# Side-chain substitutions in a minibinder against a DUF1850 protein

Target, a DUF1850 domain-containing protein from Thermoproteaceae: MSTEDYSWHTIAVGNSVLGVYNFVVLAAPPHWKVVVMPMASDVFSHVSRDGAKWVRDGEVKHFVKAGSKFYELEIKVRPGDKTGREGAPVDFGGHRGLYRVSREGFLKKSDVLTVEVYCPETDRTISVRLKGDGAPLEILGYLRHSRCH

Starting 94-residue minibinder: SEEEILREALAYYRELVKNFVRAFPGHPDKVREILRALFDELEEAARENDWAKAREIVEKRVRELRKLRPDLTPNQIEEIKSAFYRLFLIALGQ

The target site combined a hydrophobic surface (Val35, Met37, Met39, Phe63, Phe70), nearby charged residues (Lys61, Lys65, Glu72, Lys131) and a loop running from Gly105 through Phe106 and Leu107 to Lys108. The binder met it mostly with helix 4, along with parts of helices 1 and 3.

All structures and reported effects on binding came from computation, not experiment. Each variant was compared with the current lead, initially the starting design.

## 1. Glu15 to Tyr

Glu15, in binder helix 1, formed a salt bridge with target Lys108. Relative to the starting design, Tyr was predicted to bind worse. Its ring lay against Lys108, but that packing apparently did not repay the lost charge pair.

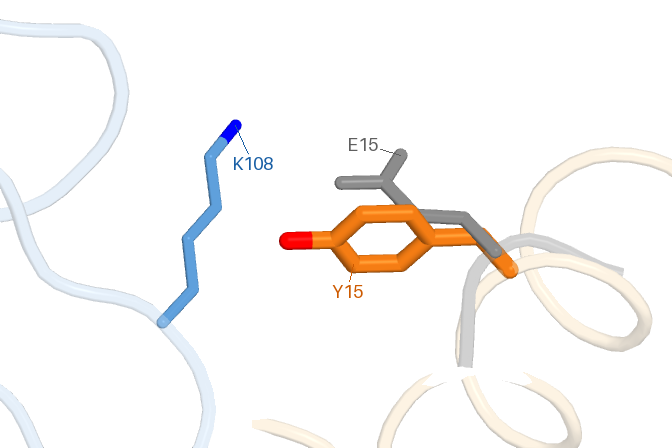
Glu15 to Tyr beside target Lys108, with the old side chain gray, the new one orange and target residues blue. Throughout, dashed lines are the polar contacts of just the one model drawn; the discussion ignores those that don't recur across predictions.

## 2. Gln94 to Asn

The binder's C-terminal Gln94 only grazed target Lys65. With Asn, predicted binding was flat. A backbone hydrogen bond to Lys65 appeared, but shortening the polar side chain seemed to add little, and Gln stayed.

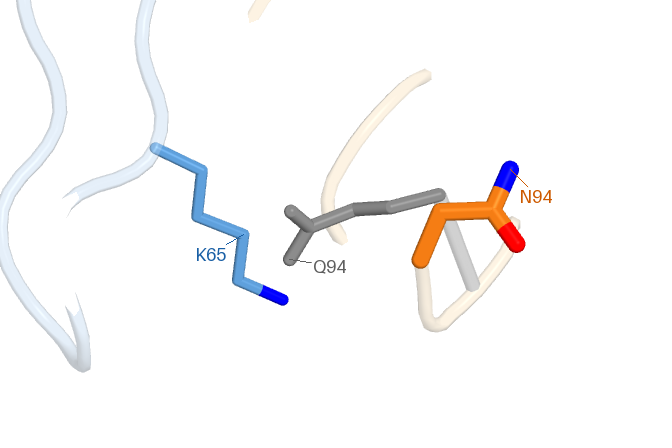
Gln94 to Asn beside target Lys65.

## 3. Glu79 to Arg

Glu79, in helix 4, packed against the target's Gly105, Phe106 and Leu107, hydrogen-bonded to that loop's backbone and paired with Lys131. The Arg variant's predicted affinity decreased sharply. No reliable bound arrangement emerged. A long cation probably suited neither the backbone NH groups nor the neighboring lysines.

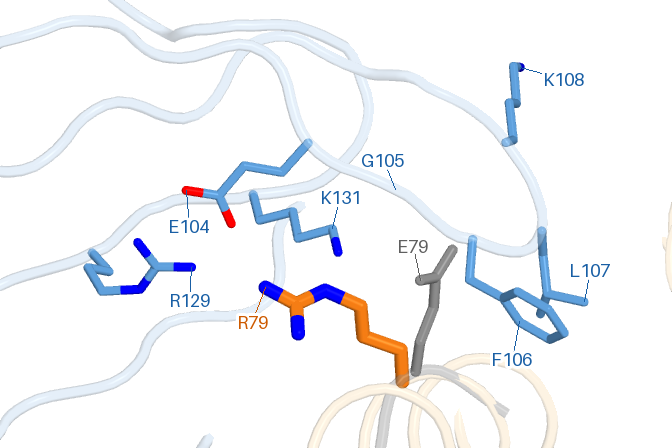
Glu79 to Arg, overlaid on the earlier design's pose, with target residues 104 to 108, Arg129 and Lys131.

## 4. Ser82 to Met

Ser82, in helix 4, touched target Phe63 and hydrogen-bonded to Glu72. The modelled grip tightened with Met, and this variant became the current lead. Met82 reached across target Met37, Lys61, Phe63 and Glu72, probably filling space that Ser had left open. The gain came despite the loss of salt bridges from binder Glu15 and Arg86.

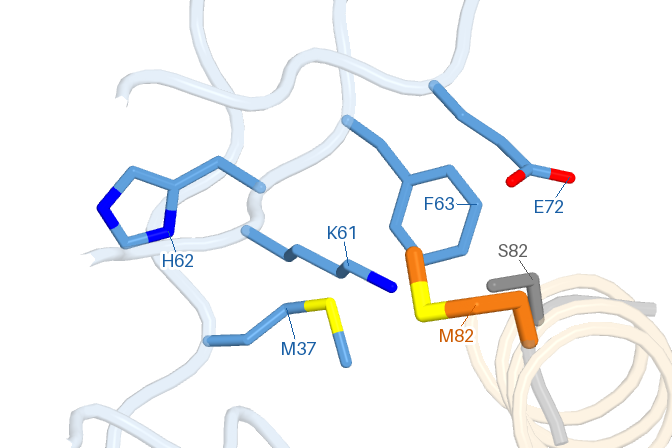
Ser82 to Met among target Met37, Lys61, His62, Phe63 and Glu72.

## 5. Met82 to Lys

The next substitution put Lys in place of Met82, which spanned that same patch. It was predicted to destabilize binding, so Met stayed. Lys82 formed a salt bridge with target Glu72 and still touched Phe63, but lost Met37 and Lys61. The charge pair apparently could not make up for the reduced packing.

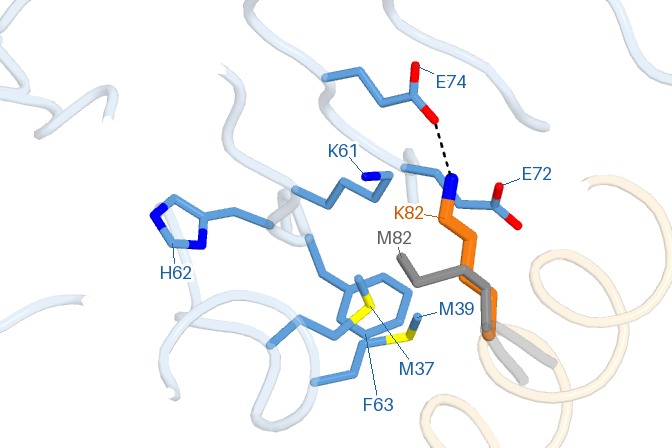
Met82 to Lys near target Met37, Lys61, Phe63 and Glu72.

## 6. Gln94 to Val

In the current lead, terminal Gln94 made a backbone hydrogen bond to target Lys65. Val was predicted to bind better and was carried forward. It kept that bond and added packing against target Val35 and Phe70, while binder Ile90 also met Phe70. A nonpolar end probably covered this hydrophobic edge better than either amide had.

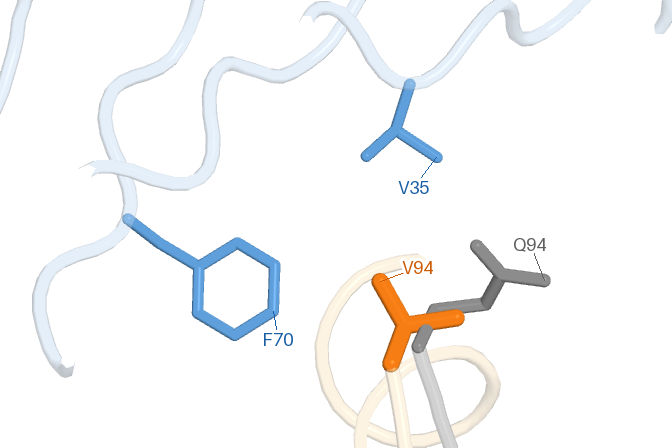
Gln94 to Val beside target Val35 and Phe70.

## 7. Tyr85 to Ser

Tyr85, in helix 4, rested on target Met37, Met39 and Phe63. With Ser, predicted binding was down. Ser85 no longer reached Met37, and binder Trp51 lost contact with Met39. The small polar side chain likely left this greasy surface poorly covered.

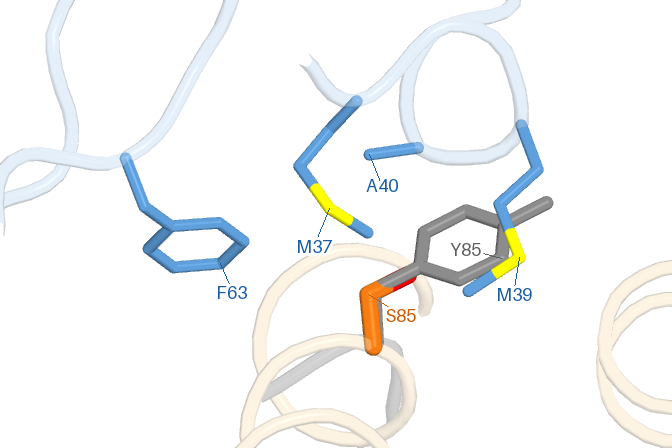
Tyr85 to Ser near target Met37, Met39, Ala40 and Phe63.

## 8. Glu44 to Ala

Glu44, in helix 2, had no lasting contact with the target. The Ala variant maintained its predicted affinity and was not adopted. Ala44 also stayed clear of the target, consistent with a position outside the interface.

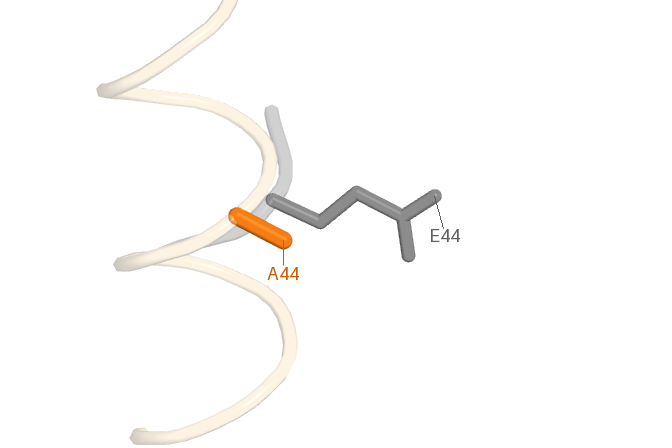
Glu44 to Ala, with no target residue near enough to draw.

## 9. Leu10 to Glu and Phe24 to Leu

Neither Leu10, in helix 1, nor Phe24, in the following loop, touched the target consistently. With both substitutions, the modelled grip neither tightened nor loosened, and the lead stood. Glu10 remained out of contact. Leu24 met target Phe106 and binder Ala23 met Leu107, but binder Arg69 left Phe106, so the changes may have cancelled.

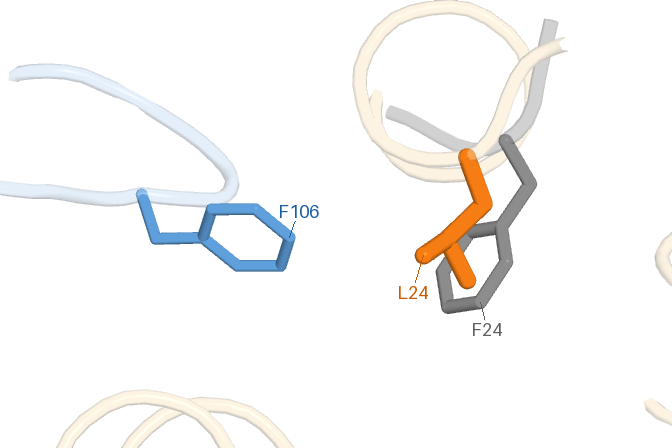
Phe24 to Leu beside target Phe106.

## 10. Met82 to Arg and Arg86 to Ile

In helix 4, Met82 lay against target Lys61, Phe63 and Glu72, and Arg86 against Phe63 and Phe70. Substituting Arg and Ile was predicted to be strongly destabilizing for binding. Arg82 paired with Glu72 but sat near the like charge of Lys61, while Ile86 kept both phenylalanine contacts. Binder Trp51, Glu78 and Val94 each lost a contact, suggesting a wider disturbance that could not be assigned to either substitution alone.

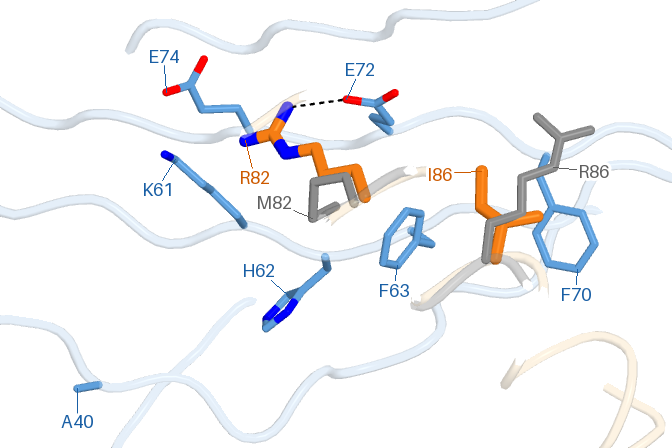
Met82 to Arg and Arg86 to Ile near target Lys61, Phe63, Phe70 and Glu72.

## 11. Glu59 to Asp

Glu59, in helix 3, made no persistent target contact. Asp was predicted to bind about as well as the current lead and was not kept. It preserved the charge and made no contact either. Binder Ile90 slipped off target Phe70 at no evident cost.

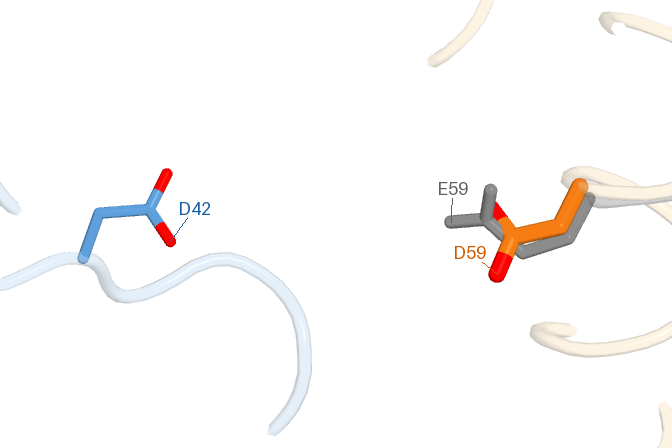
Glu59 to Asp near target Asp42.

## 12. Glu79 to Arg and Tyr85 to Ala

Glu79 held the target's Phe106 loop and Lys131, while Tyr85 covered Met37, Met39 and Phe63. With Arg and Ala in their places, predicted binding was far down. Arg79 paired with target Glu72, but lost the backbone hydrogen bonds and lay close to positive Lys131. Ala85 lost Met37. Variants 3 and 7 suggested that both substitutions could have contributed.

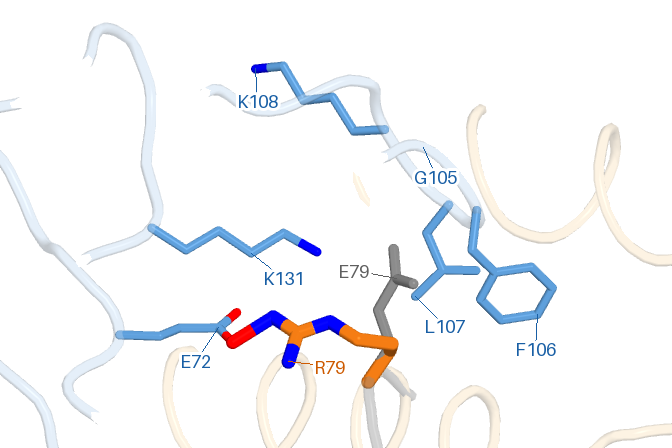
Glu79 to Arg near target Glu72, residues 105 to 108 and Lys131.

## 13. Glu78 to Ala and Arg86 to Val

Glu78, in helix 4, leaned on target Lys61, and Arg86 on Phe63 and Phe70. The double variant's predicted affinity decreased greatly. Ala78 scarcely reached Lys61, Val86 lost Phe70, and binder Trp51 and Tyr85 both left Met39. Shortening two interface side chains probably thinned the packing, though their separate shares were unknown.

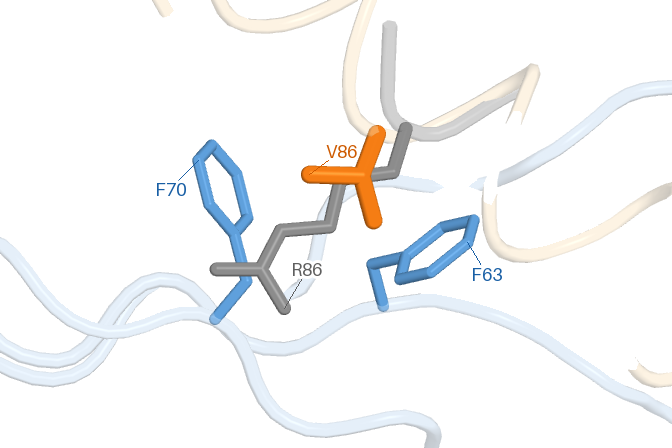
Arg86 to Val beside target Phe63 and Phe70.

## 14. Arg22 to Val

Arg22, in helix 1, hydrogen-bonded to the backbone of target Leu107. With Val, the modelled grip was essentially unchanged, and Arg stayed. Val22 made no regular target contact, so this peripheral bond appeared dispensable.

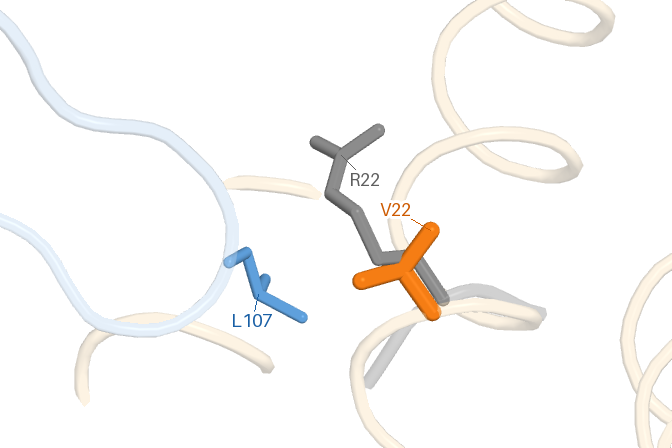
Arg22 to Val near target Leu107.

## 15. Glu78 to Leu

Glu78 packed against target Lys61. Substituting Leu was predicted to be neutral for binding, and the lead was retained. Leu78 kept that packing, suggesting that the contact did not need a negative charge.

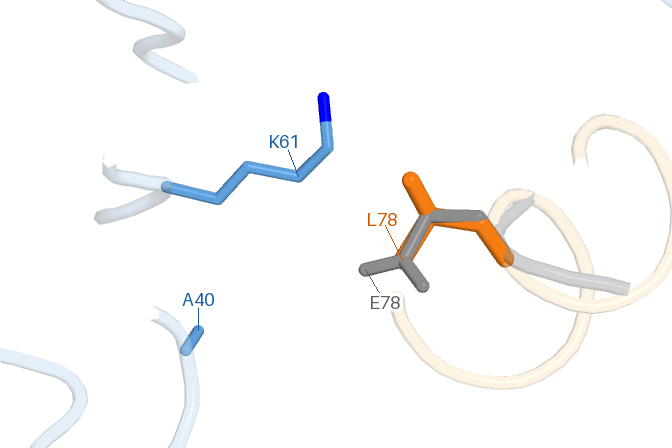
Glu78 to Leu near target Ala40 and Lys61.

## 16. Glu79 to Gln

Glu79 bonded to the backbone of target Phe106 and Leu107 and formed a salt bridge with Lys131. Relative to the current lead, Gln was predicted to bind about the same, and it was not adopted. Gln79 lost Leu107 but hydrogen-bonded to the Phe106 backbone and to Lys131. Unlike Arg, it preserved Glu's shape and an accepting oxygen, which may have mattered more than negative charge.

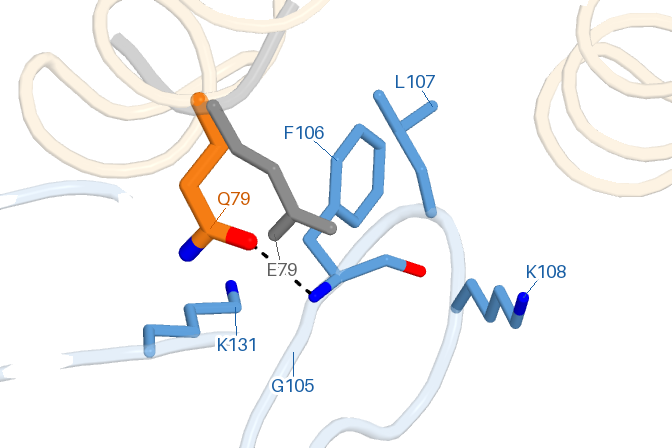
Glu79 to Gln with target residues 105 to 108 and Lys131.

## 17. Met82 to Arg and Arg86 to Leu

Met82 contacted target Lys61, Phe63 and Glu72, and Arg86 contacted Phe63 and Phe70. With Arg and Leu, predicted binding was up, and both were carried forward. Arg82 kept the packing of Met82, adding a salt bridge to Glu72 and a hydrogen bond to the target's His62 backbone. Leu86 lay on both phenylalanines.

This variant differed from variant 10 only in having Leu rather than Ile at 86, so that choice separated a large predicted loss from a gain. Leu branches farther from the backbone and suits a helix better, which may have let Arg82 settle against Lys61. The contribution of Arg82 alone was not tested.

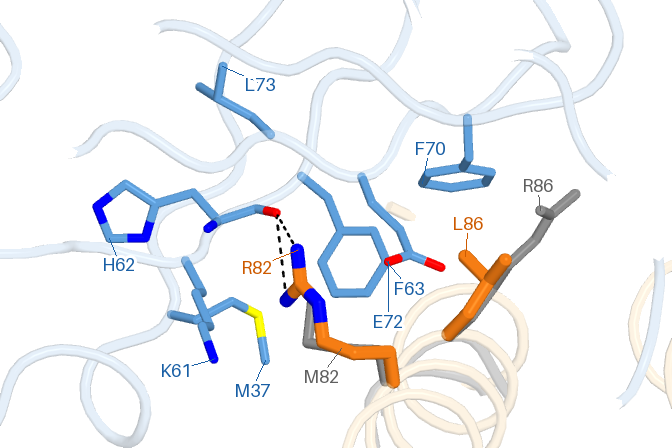
Met82 to Arg and Arg86 to Leu among target Lys61, His62, Phe63, Phe70 and Glu72.

## What the predictions favored

Variant 17 was the best design overall, with a confidently modelled interface and far better predicted binding than the start. It carried Ser82 to Arg, Arg86 to Leu and Gln94 to Val.

Final sequence: SEEEILREALAYYRELVKNFVRAFPGHPDKVREILRALFDELEEAARENDWAKAREIVEKRVRELRKLRPDLTPNQIEEIKRAFYLLFLIALGV

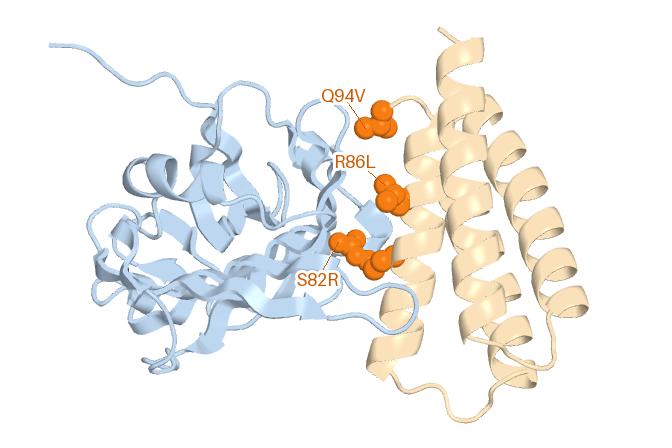
The final complex, with the target pale blue, the binder pale orange and side chains that differ from the start as orange spheres.

Binder helix 4 carried most of the interface. At 79, the predictions favored Glu or Gln facing the target's Phe106 loop, which binder Phe20, Ala23, Leu72 and Ile80 also contacted. At 82, they favored a long side chain packed across target Lys61, Phe63 and Glu72: Met, or Arg when accompanied by Leu86. The target's hydrophobic surface was best served by bulky Tyr85, Leu86 and a nonpolar Val94, alongside Trp51 and Leu89.

The predictions argued against Arg at 79, Lys at 82, small residues at 85 and, in the starting design, Tyr at 15. They also warned against β-branched Ile or Val at 86, though both were tried only in double variants. Substitutions at 22, 44 and 59, the pair at 10 and 24, and Leu at 78 made little predicted difference.